# Editing a nanobody against the toxin HicA

This site on the toxin HicA poses a mixed chemical problem. Leucines and an isoleucine lie among lysines, glutamates and an arginine, so a binder has to cover nonpolar surface while accommodating charges of both signs. All structures and binding outcomes here are predictions from modelled complexes, not measurements.

Target sequence: MTKLSPLKPREVISKLKKLGFVVDHISGSHYIMFEPRTKTRIPIPYHAKDLKTGTLRSIIKQTELSVEEFSKIK

Starting nanobody: EVKLVESGGGLVQPGGSLRLSCAASGFTDLIVLMGWYRQTPGKQRDLVADIKYRSTPYYGDSVKGRFTISRDNTKNTVYLQMNSLKPEDTAVYYCAAKVDLNSPVKYWGQGTQVTVSS

Structure prediction before any mutation:
């Protein structure tokens, strides 16, 4: 099964954009990503380090994709 | 090799139904969007319907309520159920796919003819 590799906030934001999310606004230290068709908002902590595994898993869950599916986003 | 293969087109009387299928193969990236466009001679390809991976479908105004798009992600296949067909629906229907919603469509099927005529 696909392992969850570490990703930086910038890399997660890039994948979300390819899924059709846009940057809605910045709130504190978070980019709020918005998907217009579903009106889904996903806050992404913005920093230079890898996201903690639990945070990354929570973000992926909010996309309704599996880890394997999320890892296949170019 | 990336391929999109359409099937299910044909000739049908007004009021009839057809179901189009499009199977995608050879993709290594997640196909984030699959959809259907249609084209009549001399015109641009018009969006009929599309569907994001595990998301709500979108329909063009002229087909809303009559057509239903669905997707089987285990088969990388998209379907278009076309009900209450009208002569105005006559066109070549093209399957389309995206791996990046920020890019123009660059993956197209060969097209399948749908003809609605009495």
């Amino acid at each position: 099964m696909t392992k969850l590799s570490p990703l930086k906030p910038r890399e997660v934001i890039s994948k979300l954009k390819k899924l059709g999310f846009v940057v809605d606004h910045i709130s504190g230290s978070h980019y709020i990503m918005f998907e217009p068709r579903t009106k889904t908002r996903i806050p992404i902590p913005y920093h230079a380090k890898d996201l903690k595994t639990g945070t990354l898993r929570s973000i992926i869950k909010q996309t309704e994709l599996s880890v394997e599916e999320f890892s296949k986003i170019k | 090799e990336v391929k999109l293969v359409e099937s299910g087109g044909g000739l049908v009387q007004p009021g009839g139904s057809l179901r189009l299928s499009c199977a995608a193969s050879g993709f290594t990236d997640l196909i984030v969007l699959m959809g259907w466009y249609r084209q009549t001679p001399g015109k641009q390809r018009d969006l009929v319907a599309d569907i994001k991976y595990r998301s709500t479908p979108y329909y063009g105004d002229s087909v809303k309520g009559r057509f239903t798009i669905s997707r089987d992600n285990t088969k990388n296949t998209v379907y278009l159920q076309m009900n209450s067909l009208k002569p105005e629906d006559t066109a070549v229907y093209y399957c389309a796919a995206k791996v990046d919603l920020n890019s123009p469509v660059k993956y197209w099927g060969q097209g399948t003819q749908v003809t609605v005529s009495s």

Numbering runs sequentially along each chain rather than by an antibody scheme. Edits are always in the binder, and each variant is made from, and compared with, the best design so far.

1. V32→I/L101→M is worth a look, because it improves predicted binding. In CDR1, I32 keeps valine's contact with target L19 and also reaches target K18. In CDR3, M101 retains the backbone hydrogen bond to target K18 and adds packing there to that against target L19 and G20. Both edits plausibly cover this helix end more fully, though neither is tested alone. Both are carried forward.

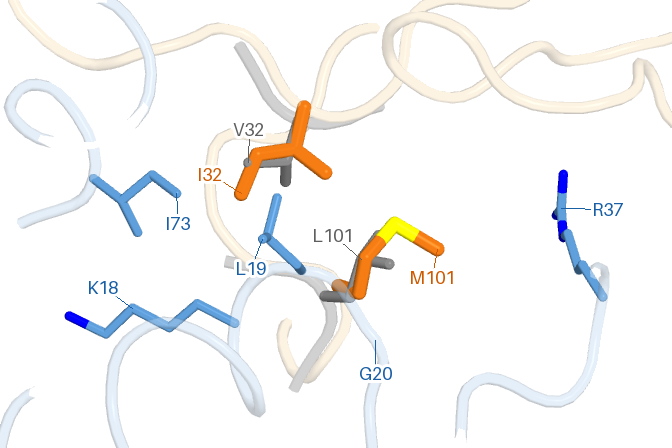
L101→M and V32→I, with old side chains gray, new ones orange and target K18, L19, G20, R37 and I73 blue. Here and below, any dashes link polar atoms that lie close in one sampled model; the text goes by what most predictions agree on, which may be fewer bonds.

2. With D29→A/Y58→K, the binder is predicted to hold the target about as firmly. A29 in CDR1 rests against target K74 as the aspartate does, suggesting that the charge is dispensable. K58 in CDR2 makes more contact with target R37 than tyrosine does, but brings like charges together, which may offset any gain. The variant is set aside.

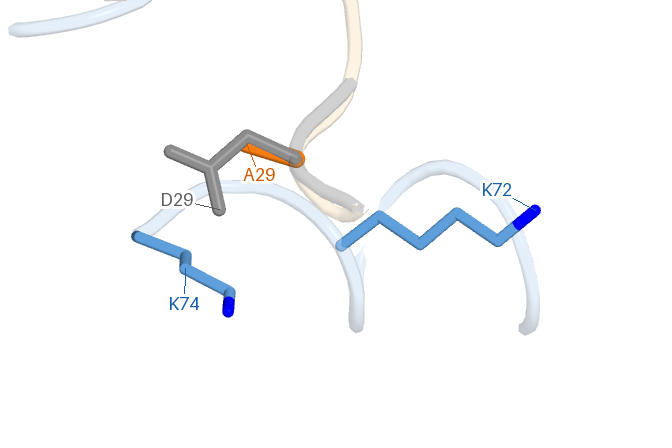
D29→A beside target K72 and K74.

3. With D29→A/K52→L/T56→V/Y58→K applied, modelled binding is enhanced. In CDR2, L52 gives up lysine's salt bridge to target E35 and hydrogen bond to the target L19 backbone, but stays against target R37. Where threonine only grazes that arginine, V56 makes a backbone hydrogen bond to it and lies against it and target T38. Binder R54 loses its salt bridge to target E69 and pairs with target E64. A29 and K58 behave as in variant 2, so the gain probably involves the nonpolar pair at 52 and 56. All four edits are carried forward.

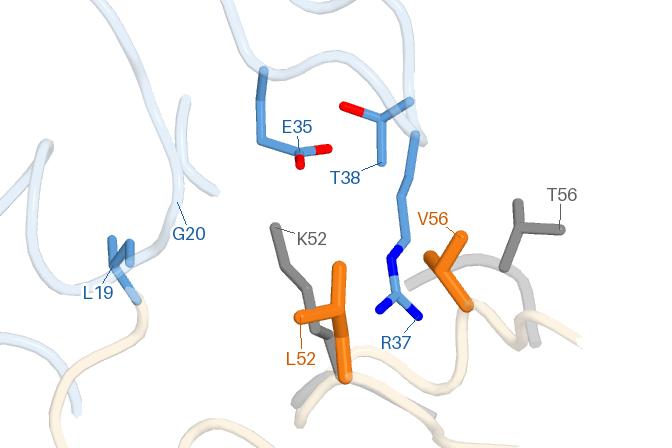
K52→L and T56→V with target L19, G20, E35, R37 and T38.

4. Predicted affinity for the Y53→I/M101→A variant goes down. Y53 in CDR2 lies against target L65 and E69 and hydrogen-bonds to the glutamate, whereas isoleucine hardly reaches either. A101 keeps the backbone bond but loses methionine's packing across target K18, L19 and G20. Either shortened side chain could explain the decline, and neither is kept.

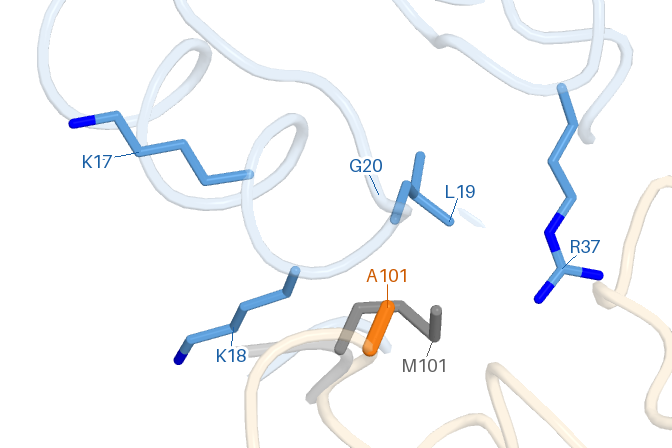
M101→A with target K17, K18, L19, G20 and R37.

5. In the presence of Y53→N/R54→Y, computed binding appears diminished. N53 still meets target L65 but lets go of target E69. Y54 moves to target T38, abandoning arginine's salt bridge to target E64, its hydrogen bond to that residue's backbone and its contact with target L65. Poorer pairing with the glutamates is a likely cause, and the edits are dropped.

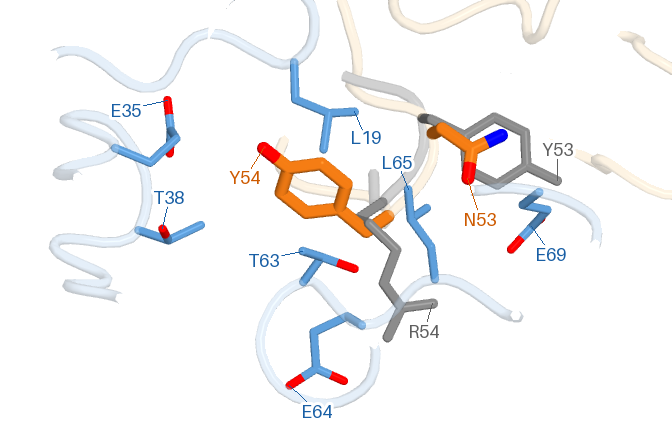
R54→Y and Y53→N among target residues including T38, E64, L65 and E69.

6. In silico, the L30→I/D50→G/Y53→F/R54→G variant's affinity declines sharply relative to the best design so far. The binder cannot be placed reliably, so its new contacts are unknown. The edits remove the side chains that form salt bridges with target R37 and E64, along with the hydroxyl available to target E69, and the glycines may loosen CDR2. These causes remain guesses, and nothing is kept.

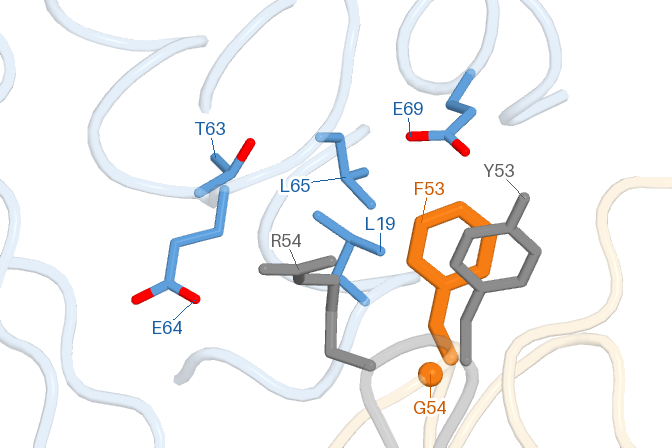
Y53→F and R54→G, with the variant laid onto the earlier design's pose, near target L19, T63, E64, L65 and E69.

7. I32→W/P57→H is worth a look, because it greatly impairs predicted binding. W32 exchanges contact with target K18 for target L65 and hydrogen-bonds to the target L19 backbone. H57, like proline, only brushes target R37, but neighbouring binder V56 loses its bond to that arginine. The contacts do not explain so large a drop; tryptophan's bulk or an altered CDR2 shape might. Both edits are discarded.

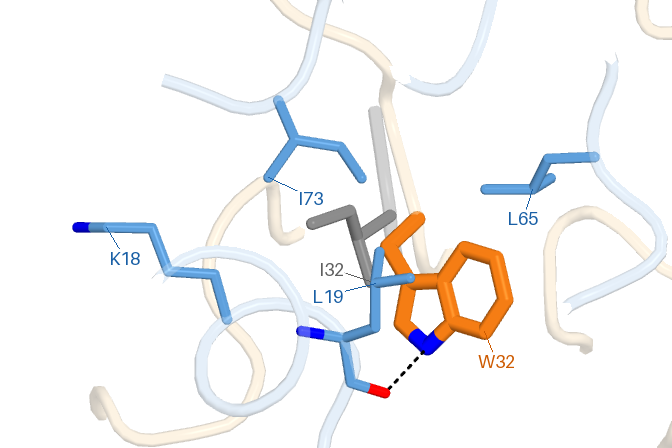
I32→W with target K18, L19, L65 and I73.

8. With R54→K/S55→G, the binder is expected to hold the target about as firmly. K54 lacks arginine's salt bridge but preserves the hydrogen bond to the target E64 backbone and the packing against target E64 and L65. Binder position 55 makes no lasting contact either way. That salt bridge therefore seems dispensable here. The best design so far is unchanged.

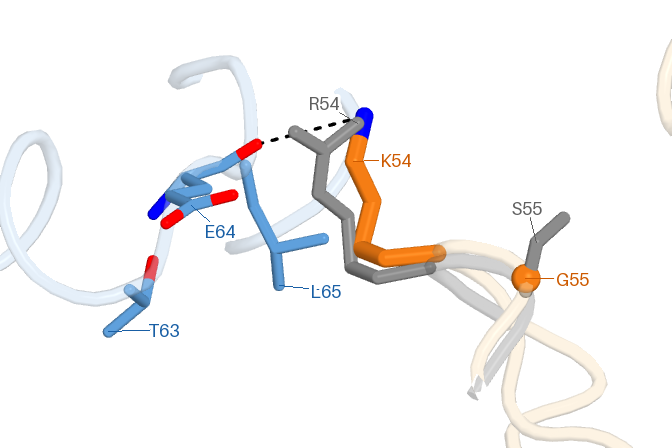
R54→K and S55→G with target T63, E64 and L65.

9. With R54→K/P57→Y/D100→E/M101→Y applied, modelled binding is greatly reduced. K54 pairs with target E69 instead of E64, Y57 stays peripheral, and E100 still meets target K18. Y101 keeps its backbone bond and reaches target R37, but both it and binder I32 lose their packing against target K18. Binder V56 also loses its hydrogen bond. Uncovering the lysine may contribute, though no edit is isolated. None is retained.

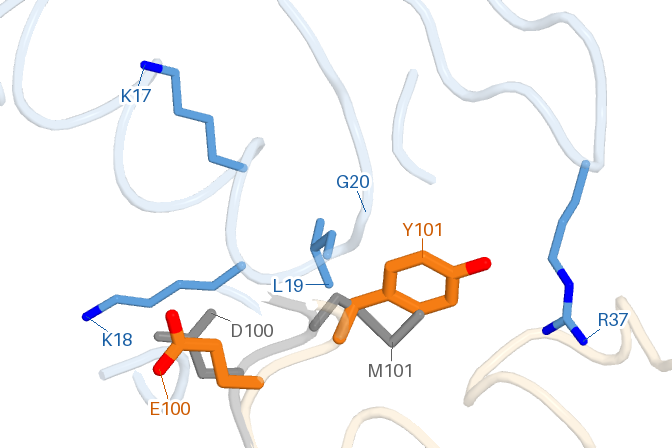
M101→Y and D100→E with target K17, K18, L19, G20 and R37.

10. Predicted affinity for the R54→K/P57→T variant stays about the same. K54 keeps the salt bridge to target E64 but not the bond to its backbone, and T57 has no stable partner. Binder Y53 leaves target E69 for target L19 and the T63 backbone, binder L30 gains target L65, and binder V56 loses its hydrogen bond. The lost bonds thus seem replaceable when other contacts form. The variant is set aside.

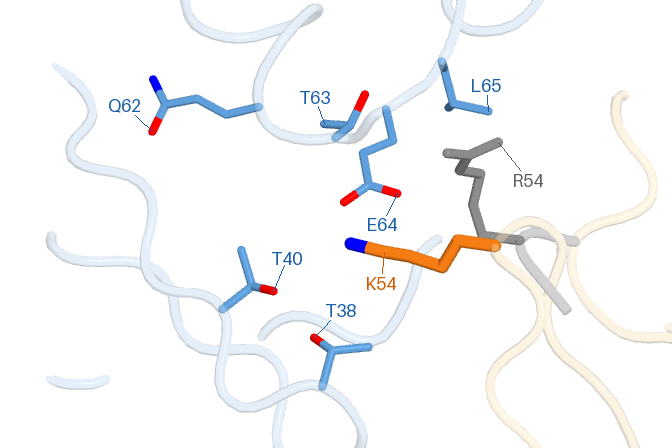
R54→K among target residues including T38, T63, E64 and L65.

11. In the presence of D50→W/K58→Q/D100→Q/M101→I, computed binding appears greatly diminished. W50 forfeits aspartate's salt bridge to target R37, and both it and Q58 only skim that residue. Q100 still contacts target K18, but I101 and binder I32 no longer nestle against it, and binder Y53 leaves target E69. Losing the arginine's acidic partner is a plausible cause among several. The edits are dropped.

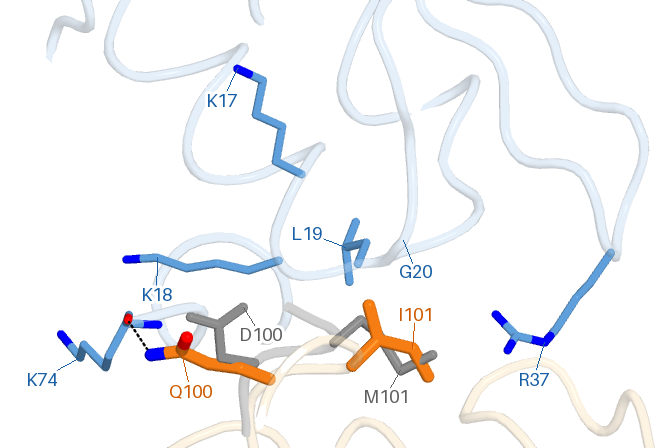
M101→I and D100→Q with target K17, K18, L19, G20, R37 and K74.

12. In silico, the L30→V/V56→T variant's affinity declines. L30 in CDR1 lies against target E69, K72 and I73 and makes a backbone hydrogen bond with the lysine. The shorter valine meets only target L65 and E69, and binder A29 and I32 lose target K74 and K18, respectively. T56 reproduces valine's contacts, so the structure points toward position 30 without proving it. Neither edit is kept.

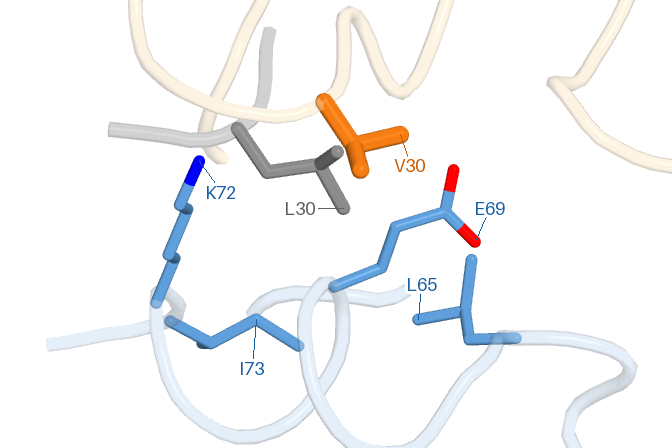
L30→V with target L65, E69, K72 and I73.

13. L30→I/D50→N/Y53→R/R54→K is worth a look, because it impairs predicted binding. I30 preserves leucine's contacts and adds target L65. N50 offers target R37 a hydrogen bond in place of a salt bridge, R53 pairs with target E69 but lacks tyrosine's packing, and K54 merely rests against target E64. The cost probably lies in CDR2, and the variant is discarded.

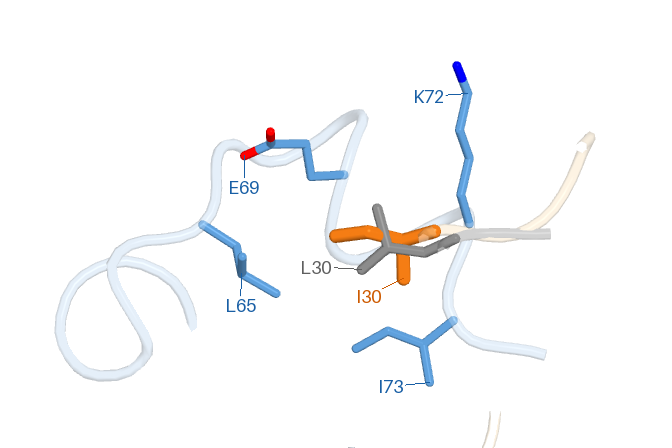
L30→I with target L65, E69, K72 and I73.

14. With T28→Q/L30→F/D50→N/R54→G, the binder is predicted to hold the target far less firmly. The pose shifts, and none of the edited residues finds a lasting partner. Their former contacts with target K72, R37 and E64 are gone, suggesting that too many anchors change at once. No single edit can be blamed, and none is kept.

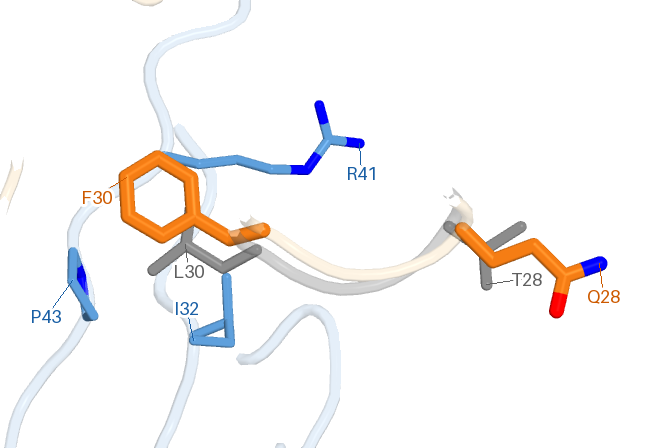
L30→F and T28→Q, with the old binder laid onto the new pose, near target I32, R41 and P43.

15. With A29→D/I32→F/R54→K/P57→E applied, modelled binding is greatly reduced. D29 gains a salt bridge to target K74, F32 adds contact with target I73, K54 switches from target E64 to E69, and E57 stays peripheral. However, binder L30 loses its backbone bond to target K72, and binder V56 leaves target T38. As in variant 7, an aromatic at 32 accompanies a proline replacement, and either may disturb how the loops sit. The edits are dropped.

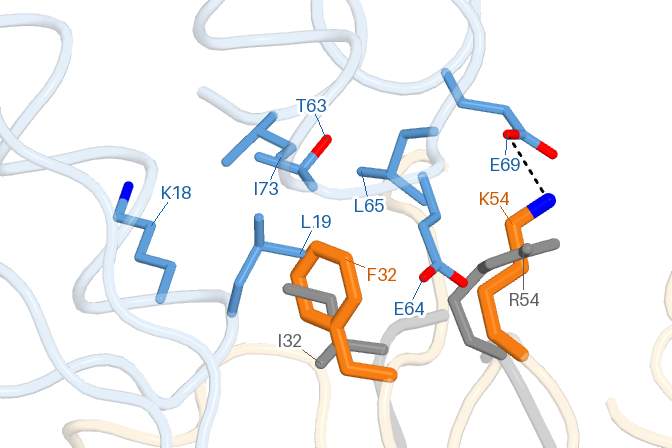
R54→K and I32→F among target residues including K18, L19, E64, E69 and I73.

16. Predicted affinity for the L30→K/L52→A/R54→H/N102→S variant goes down. K30 forms a salt bridge with target E69 but loses target I73, while A52 still meets target R37. H54 turns from target E64 toward target E35, R37 and T38, and S102 lacks asparagine's hydrogen bond to the target K17 backbone. Binder I32 also leaves target K18. The new polar contacts apparently fail to repay these losses, and nothing is kept.

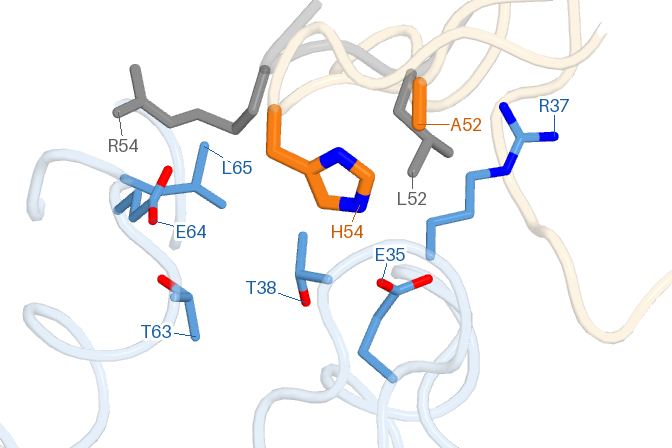
R54→H and L52→A with target E35, R37, T38, T63, E64 and L65.

The best design overall is variant 3, which carries D29→A/V32→I/K52→L/T56→V/Y58→K/L101→M. It is predicted to bind far better than the starting nanobody, and its interface is modelled with confidence.

Final sequence: EVKLVESGGGLVQPGGSLRLSCAASGFTALIILMGWYRQTPGKQRDLVADILYRSVPKYGDSVKGRFTISRDNTKNTVYLQMNSLKPEDTAVYYCAAKVDMNSPVKYWGQGTQVTVSS

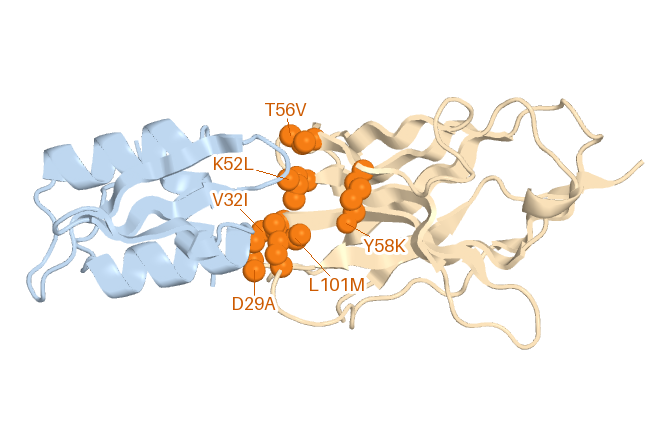
The whole final complex, with the target pale blue, the binder pale orange and side chains that differ from the start as orange spheres.

The predictions favor aliphatic side chains over the target's nonpolar patches. Binder I32 and M101 cover target K18 and L19, and binder L30 lies against target K72 and I73. Hydrogen bonds from binder positions 30, 101 and 102 to the target backbone secure these loops. Around target R37, the favored arrangement is an acid at binder position 50 with nonpolar L52 and V56. Facing target E64, L65 and E69, it is tyrosine at 53 and a long cation at 54, where lysine can stand in for arginine. Positions 29, 55 and 58 appear more tolerant.

Because the edits come in groups, the cautions are inferences. The predictions disfavor aromatics at binder positions 32 and 101, shorter side chains at 30, 53 and 101, and loss of charge at 50 or 54. Threonine is tolerated at 57, but larger replacements appear only in much poorer variants. Above all, they favor keeping the packing and backbone bonds of CDR1 and CDR3 over trading them for new salt bridges.